The target, an aminoglycoside N6'-acetyltransferase from Luteococcus: MELRATTFADAELVSSWVSSPEELLTFAGPKLHFPLDPQALLDTSLEGWQVRSLFFEGRLVGTGSFTLRDGAVHLGRLMVDPQRRGEGLGRVLVTELLEHARLHNPELARCLRATLNVASGNVAARRLYESLDFSVTGEEADHGRTWLAMTRALEPHASQSCL

The starting design, a 68-residue minibinder: SKEELERRMRELFERLAEEAGMSEENRRRMEKFVEKAIEYLVSKGDENAEEKFREQVERQIKYYKRQE

Co-folded model of the target and the binder:
């Protein structure tokens, strides 16, 4: 498994995974328009996000993004290739993304929390995040959906051991 | 009709891609985006569907051309 900065070609493939406005809202929230513009996904970096592509055996299998938010590693726009679901790739994506974010970003390596938002109706994603020790810490209504804030504790990252 | 609108929108894509000199490879890569956009805009029943489609397609063609 390998995480790399998302290229335009990667974003094209991600766009092809999103088949409806409803799936887009679930994946990316309300700021992106259907059909998903690959460049709009990449332009998320203009808001301080880092957009990453997960590769297995040279093939794109997932995407995820992260940023620093409220002193936490905040994850978003997580998706696995729809034809590869059920293979445990979602767990790998979140695990690898957290490690990658903290390894390459000192501010994130110091964080003691990771956070994300998930639509309350996205049962599969909620179960995955709970299995990774995320728990619901809040909710809000937005764009006709209830969004759950989920939080997980993090231990100090090994890269930050200066003592 | 919706069928006539869809046909005009597909013809518009073909003309814009031709005028831009898009490679056949990039036209194929863009086809999924184009079909999704047509289906979505036609299903909304927006009287401005063709103009919105043109704007989306022209923007996408610029991005694909920049990748060549």
């Amino acid at each position: 498994m390998e995480l790399r900065a998302t290229t335009f070609a990667d974003a094209e493939l991600v766009s092809s995974w999103v088949s409806s406005p409803e799936e887009l809202l679930t994946f990316a929230g309300p700021k992106l328009h259907f059909p998903l513009d690959p460049q709009a996904l990449l332009d998320t970096s203009l808001e301080g996000w880092q957009v990453r592509s997960l590769f297995f055996e040279g093939r794109l299998v997932g995407t995820g993004s992260f940023t620093l938010r409220d002193g936490a590693v905040h994850l978003g726009r997580l998706m696995v290739d729809p034809q590869r679901r059920g293979e445990g790739l979602g767990r790998v994506l979140v695990t690898e993304l957290l490690e990658h974010a903290r390894l390459h970003n000192p501010e994130l390596a110091r964080c003691l929390r990771a956070t994300l938002n998930v639509a309350s109706g996205n049962v599969a994603a909620r179960r995955l995040y709970e299995s990774l020790d995320f728990s619901v810490t809040g909710e809000e209504a937005d764009h006709g959906r209830t969004w759950l804030a989920m939080t997980r504790a993090l231990e100090p990252h090994a890269s930050q051991s200066c003592l | 009709s919706k069928e006539e609108l869809e046909r005009r929108m597909r013809e518009l894509f073909e003309r814009l891609a031709e005028e831009a000199g898009m490679s056949e490879e990039n036209r194929r890569r863009m086809e999924k985006f184009v079909e999704k956009a047509i289906e979505y805009l036609v299903s909304k029943g927006d009287e401005n569907a063709e103009e919105k489609f043109r704007e989306q397609v022209e923007r996408q063609i610029k991005y694909y051309k920049r990748q060549e």

The site combines helical target residues, including Phe8, Glu12, Ser15, Ser16, Pro21, Pro38 and Gln39, with a loop running from His33 to Asp37. The binder faces it with its second and third helices. All structures here are models, and every statement about binding comes from computation rather than experiment. Each design makes one or more mutations in the current lead, the best binder so far, and is compared with it.

What happens when the starting binder has Phe33 changed to Ile, Gln56 to Tyr and Gln67 to Arg? The combination is predicted to strengthen binding greatly, and it becomes the current lead. On the second helix, Ile33 rests against target Pro38, whereas Phe33 lay on target Pro35. On the third, Gln56 only grazed the target loop, but Tyr56 covers its Pro35 and Leu36 and hydrogen-bonds to the Leu36 backbone. Arg67 keeps the contact with target Phe8 and adds a hydrogen bond to target Gln39. Any of the three may contribute.

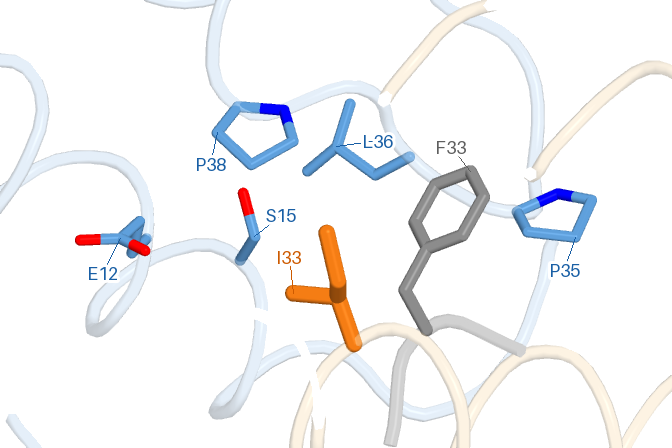
Binder Phe33 to Ile, with the old side chain gray, the new one orange, and target residues including Pro35 and Pro38 blue. Here and below, any dashes link polar atoms that lie close in one sampled model; the text follows the consensus of the predictions, so the two can differ.

How does the binder fare with Tyr40 changed to Leu? This second-helix mutation is predicted to weaken binding sharply. Tyr40 lies against target Pro21, Phe34 and Pro35, and with leucine the binder cannot be placed reliably. A broad aromatic ring probably suits these rings better than a shorter, branched side chain does.

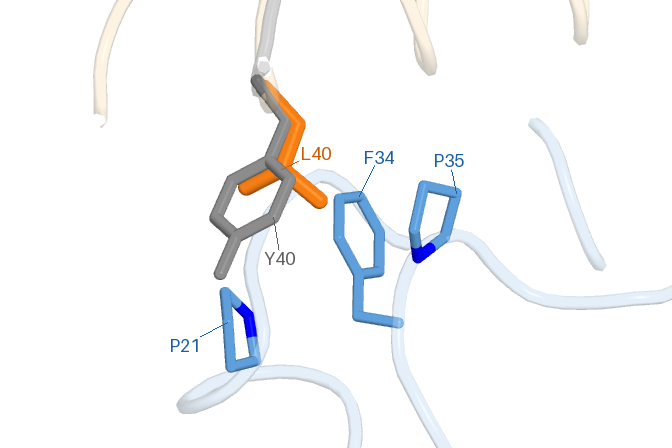
Binder Tyr40 to Leu, beside target Pro21, Phe34 and Pro35.

What follows from changing binder Lys36 to Arg, Ala37 to Gln and Arg59 to Gln? Together they are predicted to be very harmful. In the current lead, Lys36 hydrogen-bonds to target Ser19 and the Ser16 backbone, Ala37 touches target Pro35, and Arg59 forms a salt bridge with target Asp37. No dependable complex emerges for the variant. Crowding or the lost charge could be responsible, but the effects cannot be separated.

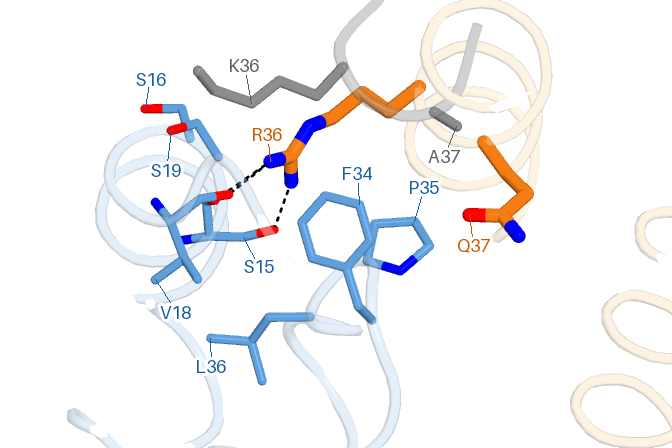
Binder Lys36 to Arg and Ala37 to Gln, near target Ser16, Ser19 and Pro35.

What does Gln60 to Leu do on the binder's third helix? It is predicted to boost binding, and this design becomes the current lead. Gln60 hydrogen-bonded to target Asp37, while Leu60 nestles against both that residue and target Pro35. Elsewhere, binder Arg29, Ile33 and Tyr40 gain contacts with target Phe8, Ser15 and Ser20, respectively, although binder Lys36 and Tyr56 lose hydrogen bonds to the target backbone. Closer packing appears to outweigh those polar losses.

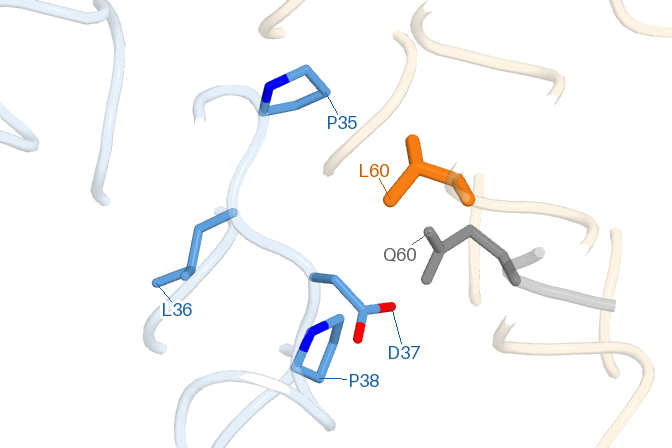
Binder Gln60 to Leu, with target Pro35, Leu36, Asp37 and Pro38.

What if binder Arg59 is changed to Val and Tyr63 to Ile? This third-helix pair is predicted to diminish binding. In the current lead, Arg59 now hydrogen-bonds to the backbone of target Phe34 and Pro35, whereas the short, nonpolar valine makes no lasting contact. Ile63 touches target Asp37 as the tyrosine did, but binder Leu60 loses its contact there. The missing backbone bonds are a plausible cause, though either mutation could matter.

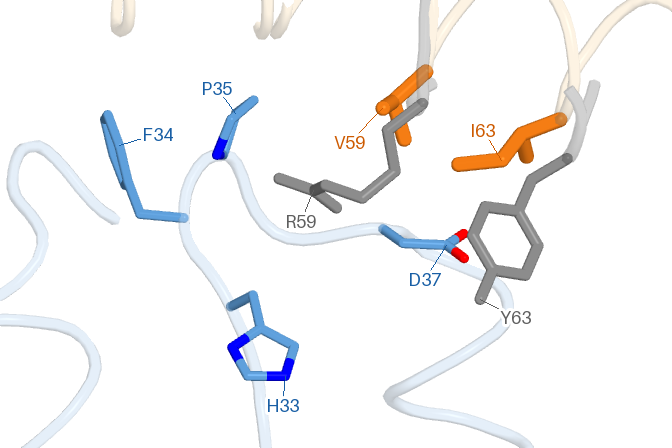
Binder Arg59 to Val and Tyr63 to Ile, near target Phe34, Pro35 and Asp37.

How do the same binder positions respond to changing Arg59 to Met and Tyr63 to His? These mutations are predicted to weaken binding greatly. Met59 leans on target Asp37 but cannot replace arginine's hydrogen bonds to the loop backbone. His63 hydrogen-bonds to target Asp37 and touches target Gln39, while binder Arg29, Tyr40 and Tyr56 each lose some packing. The new interactions apparently fail to make up for the old.

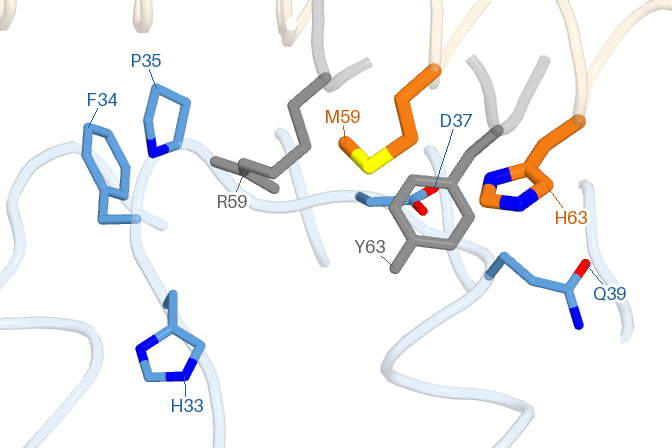
Binder Arg59 to Met and Tyr63 to His, near target Phe34, Pro35, Asp37 and Gln39.

What comes of changing binder Ala37 to Ile, Tyr56 to Val and Arg59 to His? The set is predicted to be very harmful. All three original residues meet target Pro35, and Tyr56 and Arg59 also reach target Phe34. The variant has no trustworthy placement. Adding bulk at one position while shortening the other two may spoil the fit around the loop.

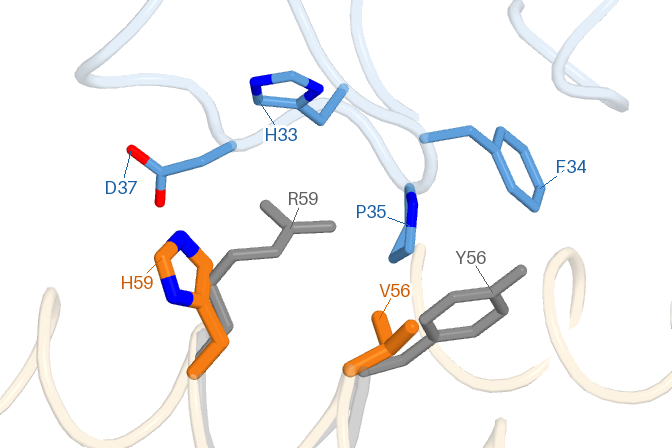
Binder Tyr56 to Val and Arg59 to His, beside target His33, Phe34, Pro35 and Asp37.

What is the effect of pairing Tyr40 to Leu with Arg59 to Thr in the binder? Doing so is predicted to diminish binding severely. It removes both the ring that lies against target Ser20, Pro21 and Phe34 and the arginine that bonds to the loop backbone, leaving the binder's position uncertain. Leu40 was already very unfavorable alone, so threonine's share is unknown.

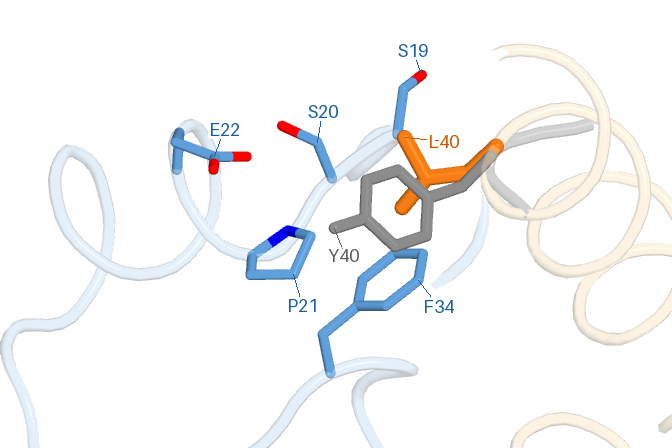
Binder Tyr40 to Leu, with target Ser20, Pro21 and Phe34.

How does a design with binder Arg29 changed to Lys, Lys32 to Pro and Arg67 to Thr compare? The trio is predicted to weaken binding drastically. Arg29 forms a salt bridge with target Glu12, Lys32 touches target Ser16, and Arg67 engages target Phe8 and Gln39. Without them, no convincing complex is found. Proline lacks the backbone NH that a helix needs and may distort the second helix, though it is not tested alone.

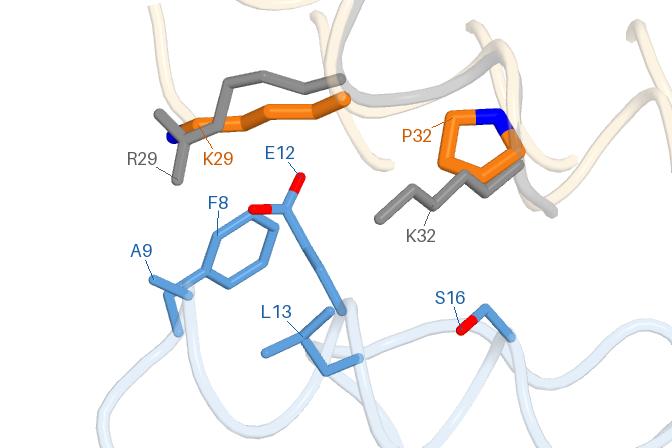
Binder Arg29 to Lys and Lys32 to Pro, near target Phe8, Glu12 and Ser16.

What about binder Lys32 to Asn by itself? It is predicted to be highly harmful. Lys32 simply rests against target Ser16, yet the variant cannot be positioned with confidence. Asparagine is shorter, uncharged and less suited to a helix, which may matter, but that modest contact does not explain so large an effect.

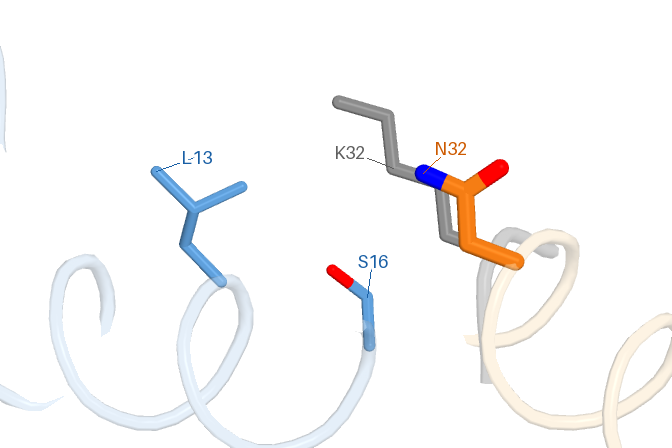
Binder Lys32 to Asn, beside target Leu13 and Ser16.

What happens on changing binder Tyr40 to Phe? Removing the hydroxyl is predicted to diminish binding greatly. Tyr40 sits against target Ser20, Pro21 and Phe34, and although phenylalanine keeps the ring, it yields no reliable arrangement. Taken with the leucine result, this suggests that the position needs the whole tyrosine. No hydrogen bond from Tyr40 to the target is seen, so the hydroxyl's role remains unexplained.

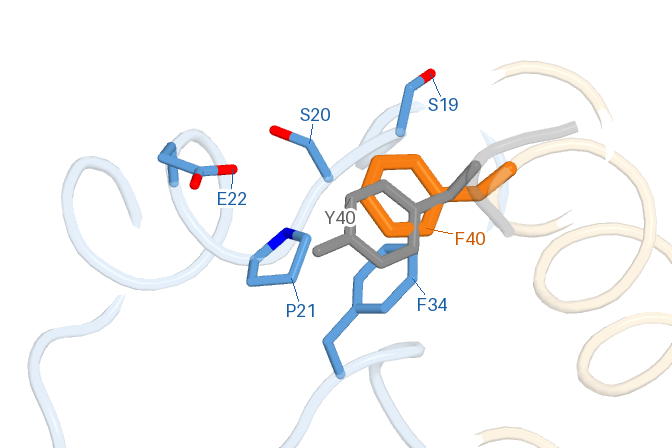
Binder Tyr40 to Phe, near target Ser20, Pro21 and Phe34.

How does binder Arg59 to Met fare as a single mutation? It is predicted to weaken binding severely. Arginine donates hydrogen bonds to the backbone of target Phe34 and Pro35, and the methionine variant has no well-defined place on the target. Methionine is also long and flexible, so the charged, hydrogen-bonding tip is probably what counts in the current lead.

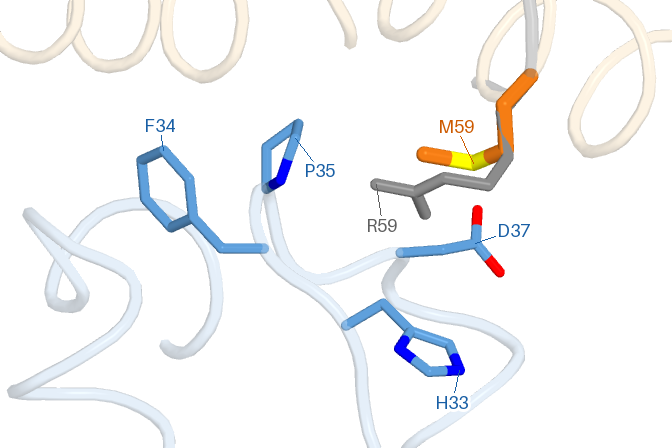
Binder Arg59 to Met, with target His33, Phe34, Pro35 and Asp37.

What results from changing binder Arg29 to Tyr, Arg59 to Lys and Tyr64 to Gly? This combination is predicted to be very harmful. Arg29 and Tyr64 both touch target Phe8 and hold target Glu12, through a salt bridge and a hydrogen bond, respectively. The variant's placement is unresolved. It may suffer from losing both partners of that glutamate, from glycine loosening the third helix, or from lysine substituting poorly at the loop.

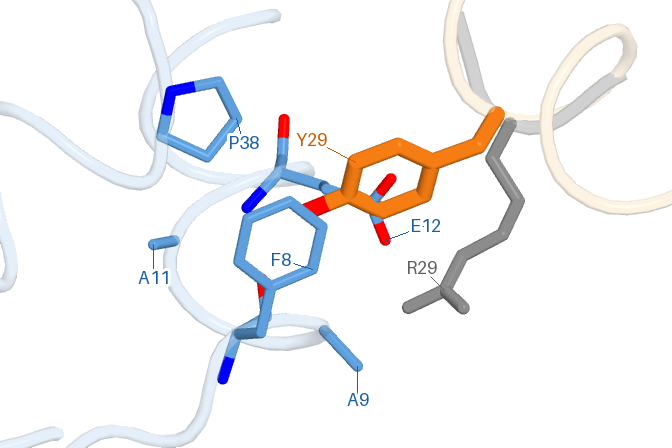
Binder Arg29 to Tyr, near target Phe8, Glu12 and Pro38.

What if binder Ile33 is changed to Trp and Tyr56 to Arg? The pair is predicted to strengthen binding and is carried forward in the current lead. Ile33 lay against target Ser15 and Pro38, whereas Trp33 covers target Pro35 and hydrogen-bonds to the backbone of target Pro35 and Leu36. Arg56 trades tyrosine's packing for hydrogen bonds to the backbone of target His33, Phe34 and Pro35. Binder Lys36 also regains bonds to the backbone of target Ser15 and Val18, while binder Arg29 and Lys32 lose packing. Loops often leave carbonyl groups exposed, which may be why these donors suit the site.

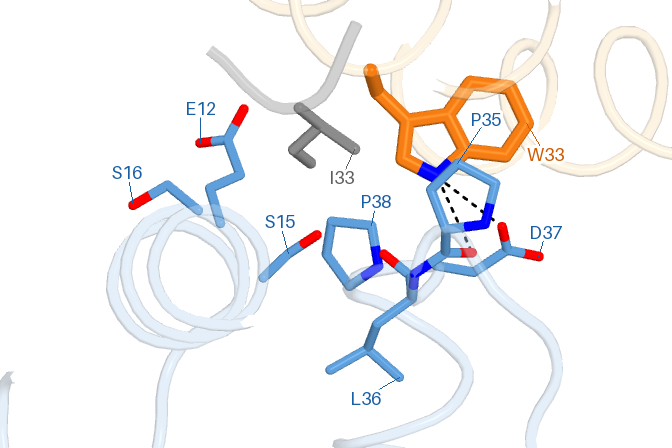
Binder Ile33 to Trp, among target Ser15, Pro35, Leu36 and Pro38.

How does the binder respond to changing Ala37 to Ile and Arg56 to Tyr? The two are predicted to diminish binding. Ile37 touches target Phe34, where alanine met target Pro35, and Tyr56 lies against the loop without arginine's backbone bonds. The binder shifts, and its Trp33 and Lys36 lose backbone bonds to target Leu36, Ser15 and Val18 while making new contacts around target Ser16. Either mutation could drive the movement.

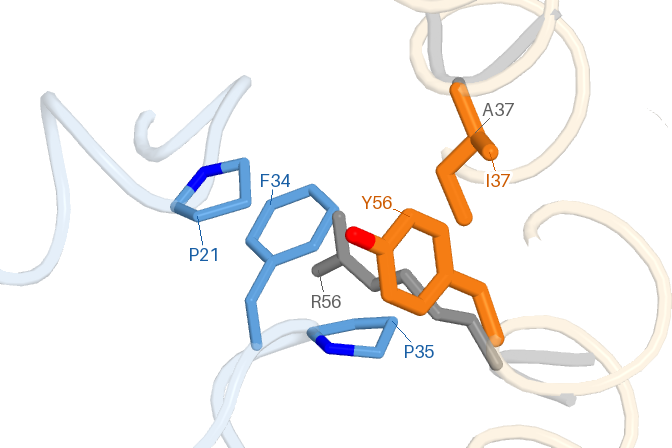
Binder Ala37 to Ile and Arg56 to Tyr, beside target Pro21, Phe34 and Pro35.

What follows when binder Lys36 is changed to Arg, Ala37 to Gly and Arg59 to Leu? These mutations are predicted to be severely harmful. Lys36 bonds to the backbone of target Ser15 and Val18 and lies along target Phe34 and Pro35, and Ala37 touches the same proline. No credible complex is modelled for the variant. Arg59 has no persistent target contact in the current lead, which points to the other two mutations without settling the matter.

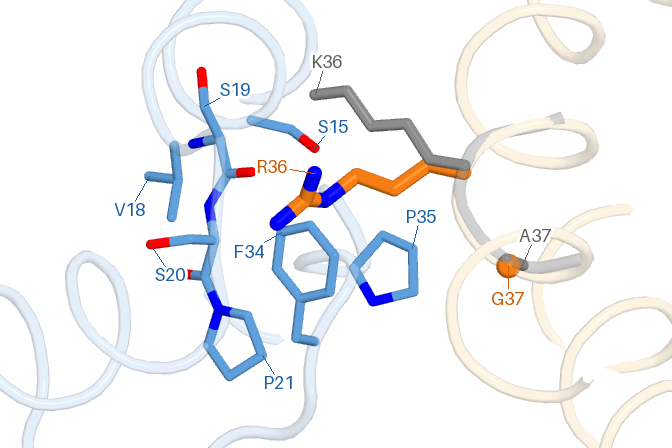
Binder Lys36 to Arg and Ala37 to Gly, near target Ser15, Val18, Phe34 and Pro35.

What does binder Arg56 to Tyr do alone? It is predicted to weaken binding greatly. Tyrosine touches target Pro35 and bonds to its backbone, but arginine's bonds to target His33 and Phe34 are gone. The binder moves, and its Arg29 loses the salt bridge to target Glu12. Although Tyr56 belonged to earlier leads, arginine is favored alongside binder Trp33, probably because it engages more of the loop backbone.

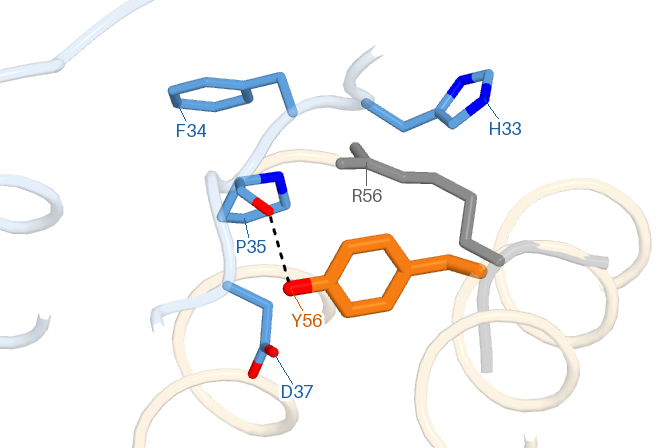
Binder Arg56 to Tyr, with target His33, Phe34, Pro35 and Asp37.

And what does binder Ala37 to Ile do alone? This mutation is predicted to diminish binding sharply. Alanine's methyl group sits against target Pro35, and with isoleucine the binder finds no clear position, suggesting little spare room. Ile37 and Tyr56 each do more predicted damage alone than they do together, so their effects do not simply add.

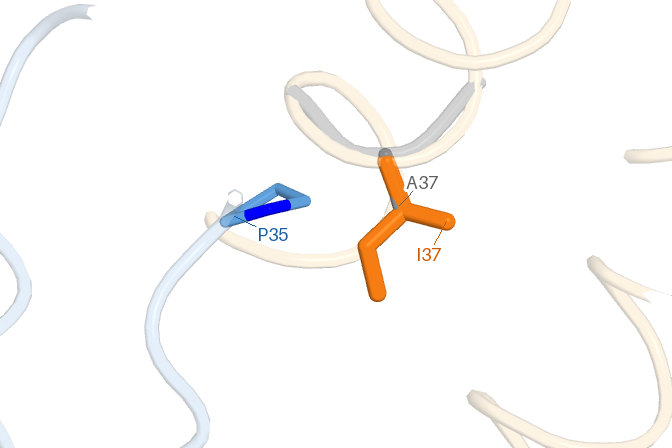
Binder Ala37 to Ile, beside target Pro35.

What comes of changing binder Arg29 to Pro, Ala37 to Val and Arg56 to His? The set is predicted to be very harmful. It removes the salt-bridge partner of target Glu12, adds bulk beside target Pro35 and shortens the side chain that bonds along the loop backbone. The resulting complex is too uncertain to interpret. Proline may also disturb the second helix, and no single mutation can be blamed.

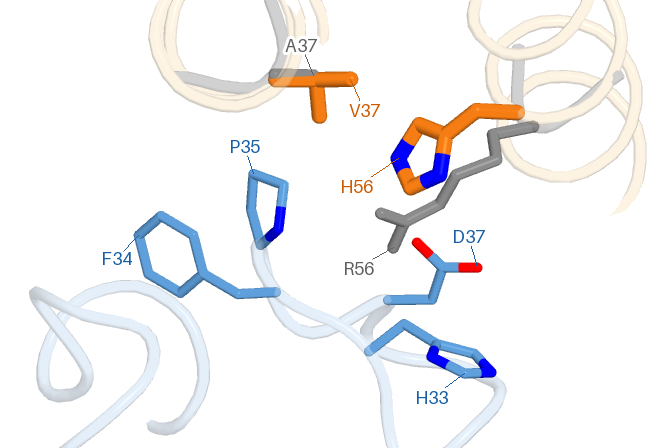
Binder Ala37 to Val and Arg56 to His, near target His33, Phe34 and Pro35.

The best design overall differs from the starting binder by Phe33 to Trp, Gln56 to Arg, Gln60 to Leu and Gln67 to Arg. Together these are predicted to strengthen binding greatly, and the interface is modelled with confidence.

Its sequence: SKEELERRMRELFERLAEEAGMSEENRRRMEKWVEKAIEYLVSKGDENAEEKFRERVERLIKYYKRRE

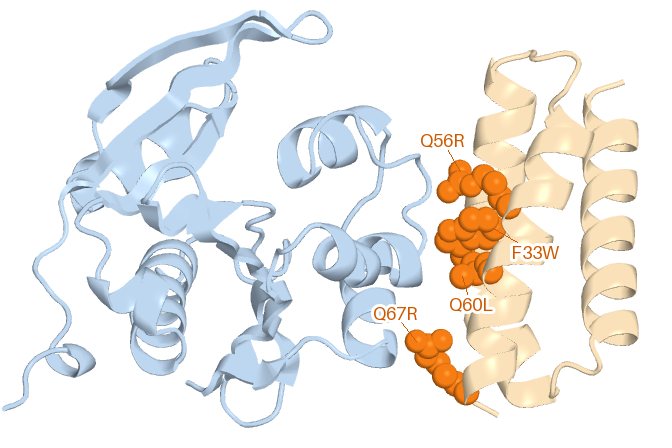
The whole final complex, with the target pale blue, the binder pale orange and the side chains that differ from the start as orange spheres.

The predictions favor a binder that surrounds target Pro35 and donates hydrogen bonds to the target backbone from His33 to Leu36. Binder Trp33 and Arg56 supply those donors, with a small Ala37 against the proline and a nonpolar Leu60 beside target Pro38. They also favor tyrosine at binder position 40, against target Pro21 and Phe34. The best design keeps Lys36 for the backbone of target Ser15 and Val18, Arg29 and Tyr64 for target Glu12, and Tyr63 and Arg67 around target Gln39 and Phe8, though none of these five is tested alone.

The predictions disfavor leucine or phenylalanine at binder position 40, added bulk at 37, and tyrosine at 56 once Trp33 is present. Designs that put proline or glycine into the contacting helices also fare poorly, though always alongside other mutations. Binder Lys32 and Arg59 are best kept as well: neither holds a steady contact in the final model, but replacing either alone in an earlier lead is predicted to weaken binding greatly.